A phenylalanine on one helix of the target, a DinB family protein from an Ignavibacteriales bacterium, lay at the centre of the binding site, with other aromatic residues and a group of histidines nearby. The starting design was an 87-residue minibinder. All structures and binding effects described here were computed, not measured.

Target sequence: MKTRFINAYRGNTFFLMNILKDLKDEDMMLSTGESNTIGWILGHITQSRGSLLKRFNKDVEIKEIEKNFERGAIKNRGLKVNLEETLNDFSSRGEMLAKTFEEFTDEDFNKDLGIPMPGGKSDVATVLAFLTWHETFHIGQIDLIKAACGKGGIK

Starting design: MSERERLRRLYLKLSNAMDDDFESFDPSNAWEDYKRMVRRFLPPEEAEEFLRLIKELFRRNGIDIEPLSEFINLEDLTRLVIFIINR

The predicted pose of the binder on its target:
């Protein structure tokens, strides 16, 4: 159980860093069609890691700009996002999650996380299965936007 | 429009829809979970189109999703979809 989620968050950090390594701050405004910008999506998945860490009672700094990235927030395609700062937060939060899971027992993964979930289970393992999928899907979204805008992609 | 370009557009539509709503579910088989999420967040006709195109693209690359999904989890399947769509 723990190895799966440790690998998911560390692997996603590695993939995203590789996707973004040749982009600049101005590229955070890139989008295609009706998609959110790369910057917004990066902020959104970074905020999600931060929110999860708060649920595990970890001391993580939540920045004021992150209100713009919460689930249900009004999307702002003009919002400027600092690439290096946000990616550093994403990476450090992934390591905090991985270290948290290294300490977990099987019982810790069965505990109720306390997230209101209509019709769904809210135990740690179930929430992590969704959140790791959600994050991975958004990393793919960033990669597709990057490729569509002529900036290359993972090949 | 090519099938690959249609897949990319549906992928992006799905990604946007997931930001507008939150859903949790019991993990099961990777492909069954993937289908459930797609069907949750795309209109029915587009969900079935996306799933059909994904299976066809995988088969053209020598991969049968259903047997594979017994050996990988949902995030691994999602990474593979990204790789094949963007290849």
């Amino acid at each position: 159980m723990k190895t799966r989620f440790i690998n998911a968050y560390r692997g996603n950090t590695f993939f995203l860093m590789n996707i973004l390594k040749d982009l600049k701050d101005e590229d955070m405004m890139l989008s295609t069609g009706e998609s959110n910008t790369i910057g917004w999506i990066l902020g959104h998945i970074t905020q999600s890691r931060g929110s999860l860490l708060k649920r595990f009672n970890k001391d993580v700094e939540i920045k004021e700009i992150e209100k713009n990235f919460e689930r249900g927030a009004i999307k702002n395609r003009g919002l400027k996002v600092n690439l290096e700062e946000t990616l550093n937060d994403f990476s450090s939060r992934g390591e905090m999650l991985a270290k948290t899971f290294e300490e977990f027992t099987d019982e810790d993964f069965n505990k109720d996380l306390g997230i209101p979930m209509p019709g769904g289970k809210s135990d740690v393992a179930t929430v992590l299965a969704f959140l790791t999928w959600h994050e991975t899907f958004h990393i793919g979204q960033i990669d597709l936007i990057k490729a569509a805008c002529g900036k290359g992609g993972i090949k | 429009m090519s099938e690959r370009e249609r897949l990319r557009r549906l992928y992006l539509k799905l990604s946007n829809a997931m930001d507008d709503d939150f859903e949790s579910f019991d993990p099961s088989n990777a492909w069954e979970d993937y289908k459930r999420m797609v069907r949750r967040f795309l209109p029915p006709e587009e969900a079935e189109e996306f799933l059909r195109l994904i299976k066809e693209l995988f088969r053209r690359n020598g991969i049968d999703i259903e047997p594979l999904s017994e050996f990988i989890n949902l995030e691994d399947l999602t990474r593979l979809v990204i790789f094949i769509i963007n290849r």

That phenylalanine, target F137, was surrounded by side chains from binder helices 1, 2 and 5. Each variant was made from the current lead, initially the starting design.

## Variant 1

Against the target, D19I+F25H+D26W made for a worse predicted binder. In helix 1, binder D19 had hydrogen-bonded to target H44 and H138. In the following loop, F25 had rested on target F130, and D26 had formed a salt bridge with target K121. The variant could not be placed reliably; losing both carboxylates may have contributed, but no edit was isolated.

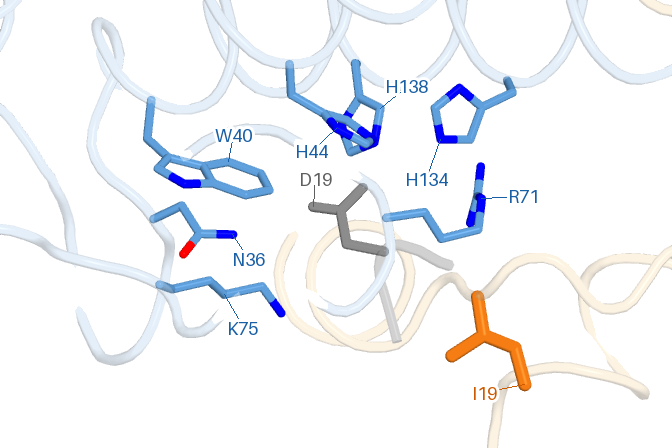
D19I overlaid on the earlier design's pose near target H44, H134 and H138, with the old side chain gray, the new one orange and target residues blue. Here and below, any dashes link polar atoms that lie close in one sampled model; the discussion ignores those that don't recur across predictions.

## Variant 2

The F25A variant, set against the current lead, was predicted to be a weaker binder. Alanine removed the loop ring that had covered target F130, and no dependable binding position emerged. The aromatic contact may have helped seat the starting design.

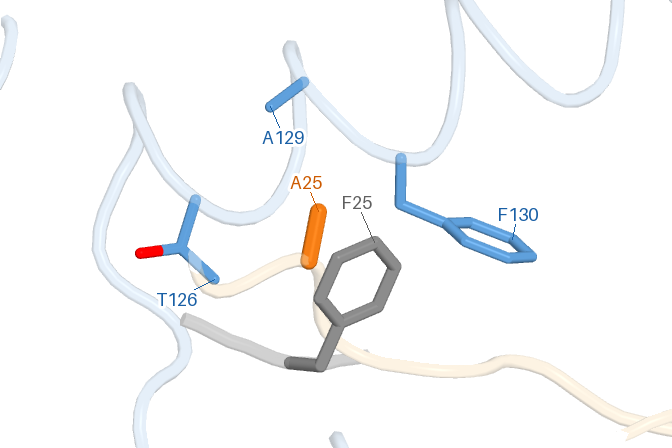
F25A beside target T126, A129 and F130.

## Variant 3

The N16Y+E23T+R79I mutant looked like a step backward in the predictions. Binder N16, in helix 1, had hydrogen-bonded to target Q141, while loop residue E23 had only grazed the surface. In helix 5, binder R79 had lain against target F15 and hydrogen-bonded to N12 and the A8 backbone. The new placement was too uncertain to apportion the loss.

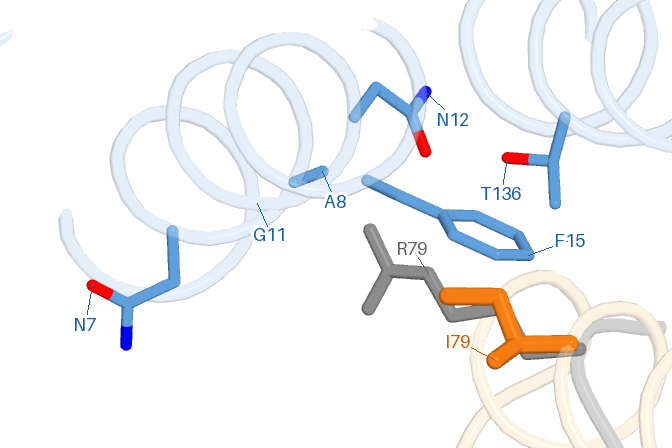
R79I near target A8, N12 and F15.

## Variant 4

With Y11L+R79Y+I85W, the binder was predicted to hold the target less tightly. Binder Y11, in helix 1, had hydrogen-bonded to the target F137 backbone and lain across F137, G140, Q141 and L144. Leucine cannot supply that bond. The variant also replaced R79 and enlarged I85, a helix 5 residue skimming target L144, and without a reliable pose the cause remained open.

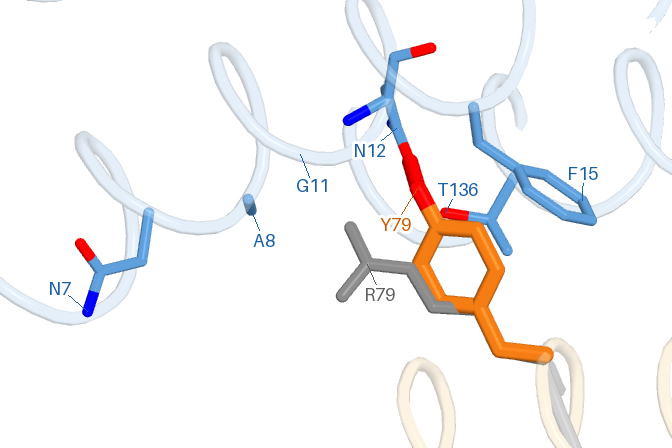
R79Y near target A8, N12, F15 and T136.

## Variant 5

L12I made for a better predicted binder and became the current lead. In helix 1, leucine had touched target Q141 and L144, whereas the β-branched isoleucine met S35. Binder F22 and E75 gained contacts with target P118 and T132, respectively, but others disappeared, including binder N16's hydrogen bond to target Q141. This mixed exchange did not clearly explain the gain.

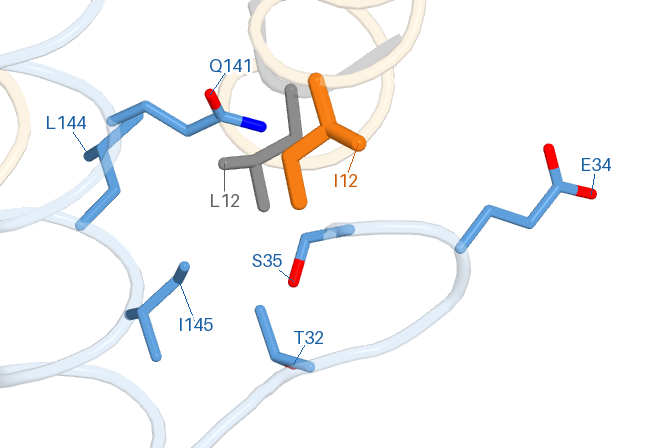
L12I among target S35, Q141 and L144.

## Variant 6

The I82V variant, set against the current lead, was a far stronger predicted binder and was carried forward. In helix 5, isoleucine had contacted target F15 and G140; valine sat against G140, D143 and L144. Because glycine lacks a side chain, a smaller residue opposite G140 may have let the helices fit together more closely. Binder E75 and R79 also gained contact with target T136.

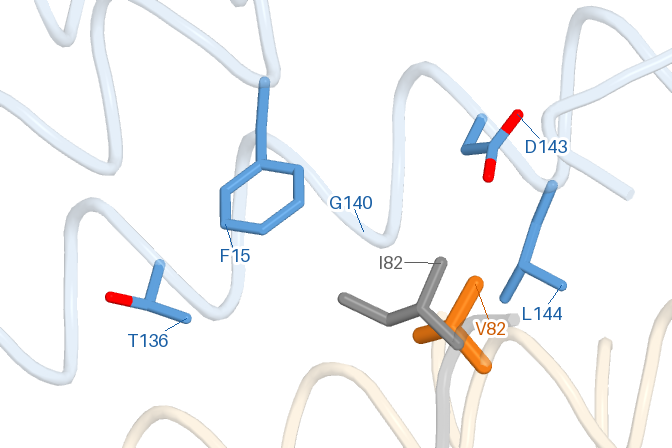
I82V facing target F15, G140, D143 and L144.

## Variant 7

The D21Y+F22P+R79Y mutant looked like a large step backward when modelled. In the binder loop, Y21 lost the backbone hydrogen bond to target R71. Binder F22 had spanned target R71, I115, M117 and F130, but proline reached only P118, and the loop's bonds to target K121 vanished. Binder Y79 retained the hydrogen bond to target N12, which hinted at trouble in the loop without proving it.

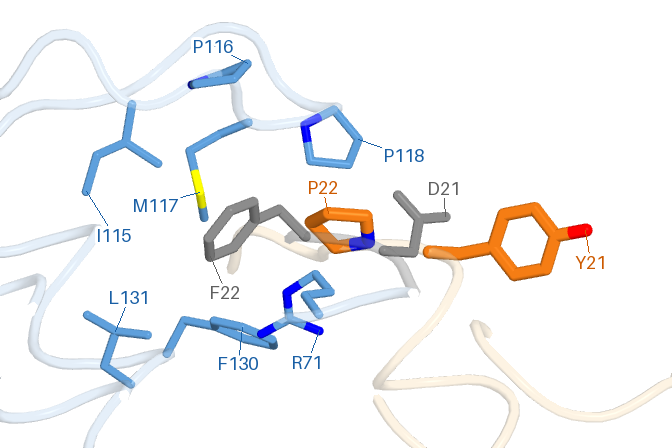
F22P and D21Y near target R71, M117, P118 and F130.

## Variant 8

With Y11I+N16D+F41V, the design was expected to bind far less tightly. The edits removed the binder tyrosine lying on target F137, put a charge where N16 had hydrogen-bonded to the target E34 backbone, and shortened helix 2 residue F41, which had touched target F130. No trustworthy pose was available to separate these effects.

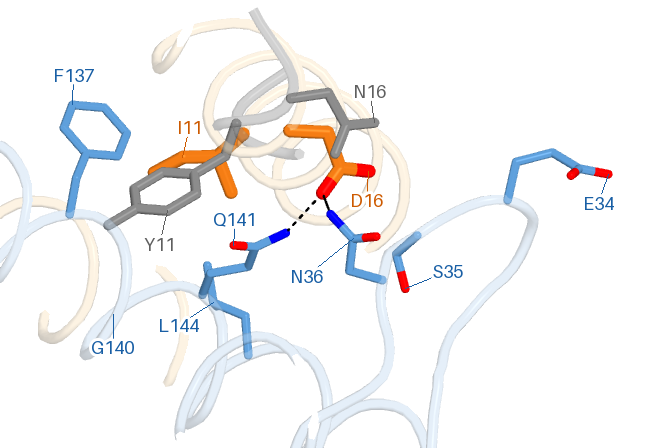
Y11I and N16D with target E34, F137, Q141 and L144.

## Variant 9

Against the target, Y11F+D21P+S24E made for a far worse predicted binder. Binder F11 kept most of the ring contacts but, lacking a hydroxyl, lost the bond to the target F137 backbone. In the loop, P21 exchanged the backbone bond to target R71 for contact with M117, and E24 gave up serine's hold on target M117, T126 and the K121 backbone. Lost hydrogen bonds offered a plausible shared explanation.

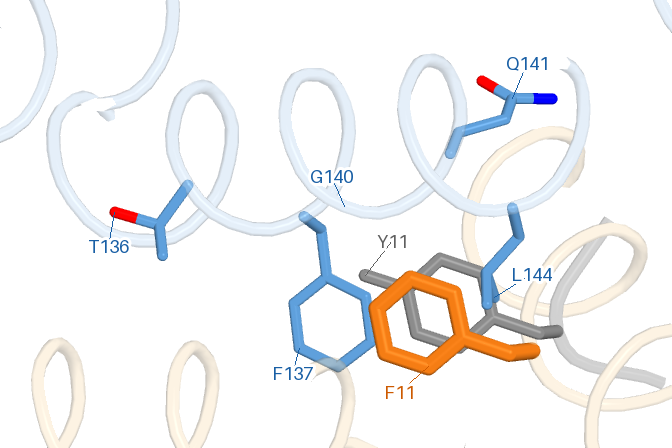
Y11F against target F137, G140, Q141 and L144.

## Variant 10

Compared with the current lead, the M18V variant was computed to be a far weaker binder. From helix 1, methionine had reached target W133, H134 and F137; of these, valine touched only W133. A long, flexible side chain appeared necessary to fill the space between those rings.

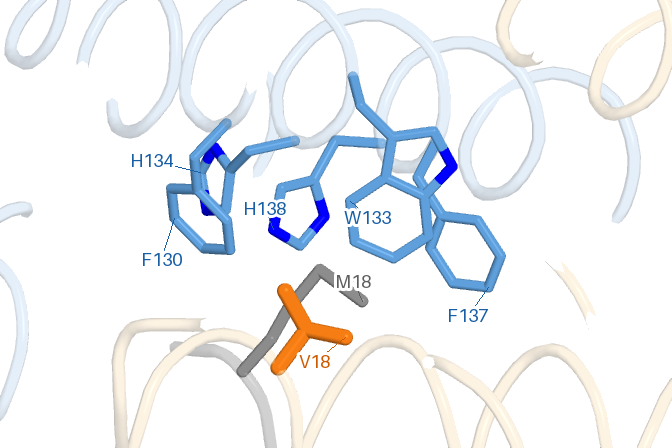
M18V beside target W133, H134 and F137.

## Variant 11

The S15G+M18V+F83Y mutant looked like a major setback in the predictions. In helix 1, G15 lost serine's hydrogen bond to target Q141 and most of its contact with F137, while binder V18 again reached only target W133. In helix 5, Y83 lost contact with target K155. M18V had been very costly alone, so the other edits' effects were unclear.

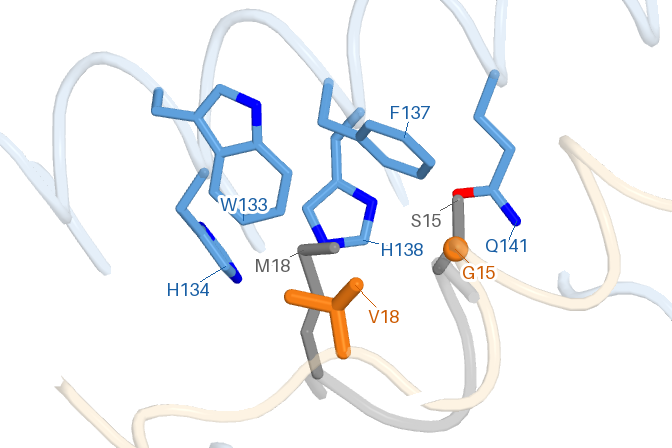
M18V and S15G near target W133, F137 and Q141.

## Variant 12

With D21F+E23V+F41Y, the design was predicted to bind more tightly, and it became the current lead. In the loop, F21 lost the backbone bond to target R71 and V23 loosened its contact with target F130, leaving both only brushing the surface. Binder Y41 kept target F130 and added W133. Elsewhere, binder M37 gained target F130, and binder D19 gained a hydrogen bond to target H134. Fuller coverage of these rings may have helped, although no single edit could be credited.

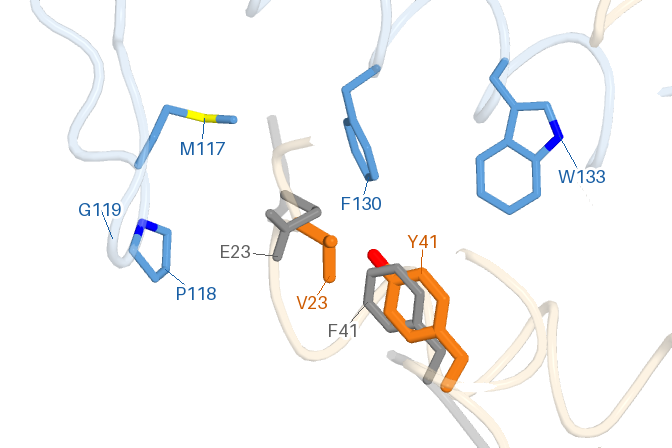
E23V and F41Y near target M117, F130 and W133.

## Variant 13

N16D made for a far worse predicted binder. Asparagine had hydrogen-bonded to the target E34 backbone; aspartate bonded instead to target N36 and Q141, and binder Y41 lost target W133. The new bonds apparently did not compensate for losing the amide donor or bringing a negative charge near a glutamate.

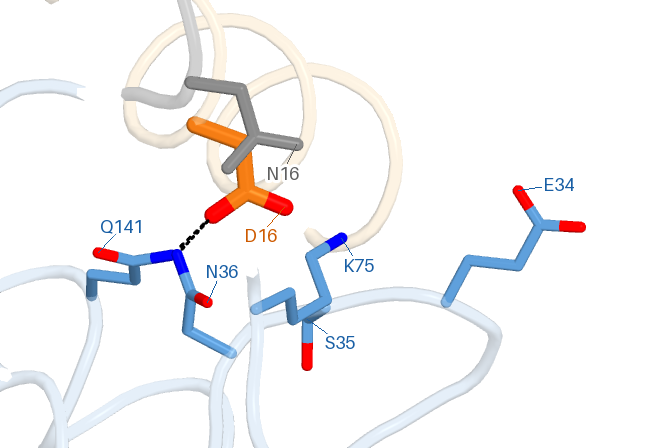
N16D among target E34, N36 and Q141.

## Variant 14

The M37L variant, set against the current lead, was modelled as a far weaker binder. In helix 2, methionine had bridged target F130 and W133, whereas leucine met only W133. Binder D19 also lost its hydrogen bonds to target H44 and H134, suggesting that the shorter, branched side chain disturbed the fit beyond its own position.

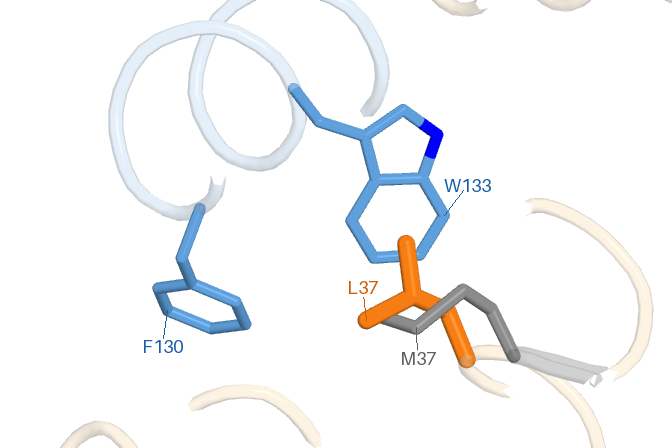
M37L beside target F130 and W133.

## Variant 15

The N16D+M37L+N86R mutant looked like a large predicted step backward. In helix 5, R86 replaced a hydrogen bond to the target D143 backbone with a salt bridge to its side chain and a bond to the target G153 backbone. Binder D16 and L37 again lost target E34 and F130, respectively. Arginine did not rescue these individually harmful edits, and its own value remained unknown.

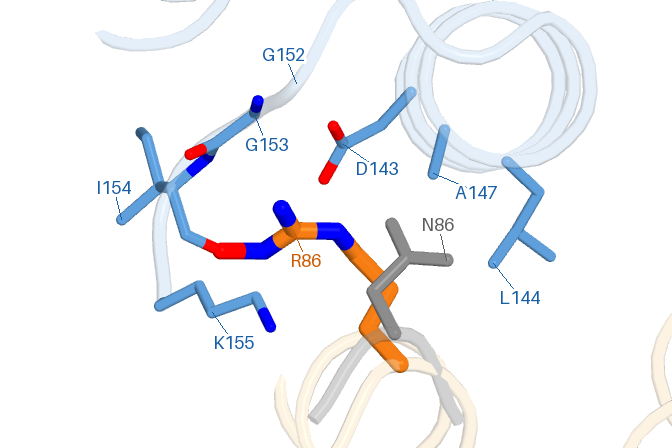
N86R near target D143, L144 and G153.

## Variant 16

With F22P, the design was predicted to bind about as tightly, and the current lead was retained. The loop proline gave up target R71 and I115, kept M117 and F130, and added P118. Its compact nonpolar ring seemed an adequate substitute, so F22P alone may not have caused the loss in variant 7, although that variant came from an earlier lead.

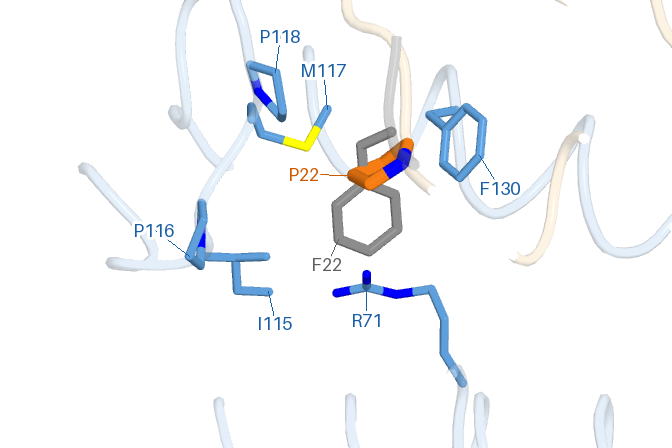
F22P among target R71, I115, M117, P118 and F130.

## Final design and target preferences

The best design was variant 12, which carried L12I+D21F+E23V+F41Y+I82V. It was predicted to bind far better than the start, with a confidently modelled interface.

Final sequence: MSERERLRRLYIKLSNAMDDFFVSFDPSNAWEDYKRMVRRYLPPEEAEEFLRLIKELFRRNGIDIEPLSEFINLEDLTRLVVFIINR

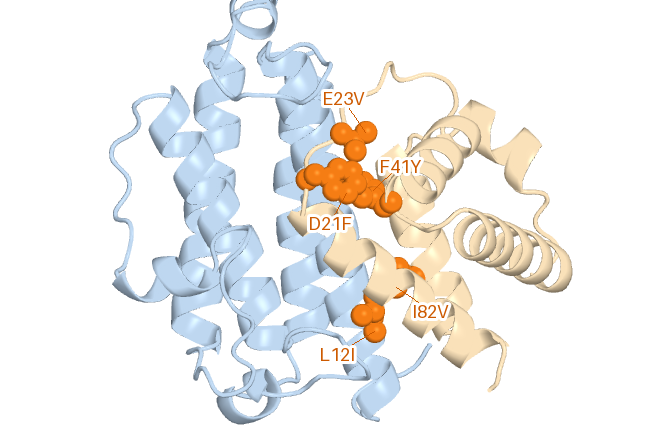
The final complex, with the target pale blue, the binder pale orange and side chains that differ from the start as orange spheres.

The predictions favored a binder that covered target F130, W133 and F137 with flexible methionines at positions 18 and 37 and aromatic residues at 11 and 41, with the Y11 hydroxyl reaching the target backbone. They preferred isoleucine at binder position 12 and a compact valine at 82, opposite target G140. Binder position 22 accepted either phenylalanine or proline in the final lead.

Among polar contacts, the favored design kept a neutral amide at 16 beside target E34, an aspartate at 19 facing the target histidines, and an arginine at 79 against target N12 and F15. Positions 11, 19, 41 and 79 were edited only in combination, making those preferences less certain. The predictions argued most clearly against replacing either methionine with a shorter, branched residue or placing a negative charge at 16, and, in the starting design, against removing the ring at 25.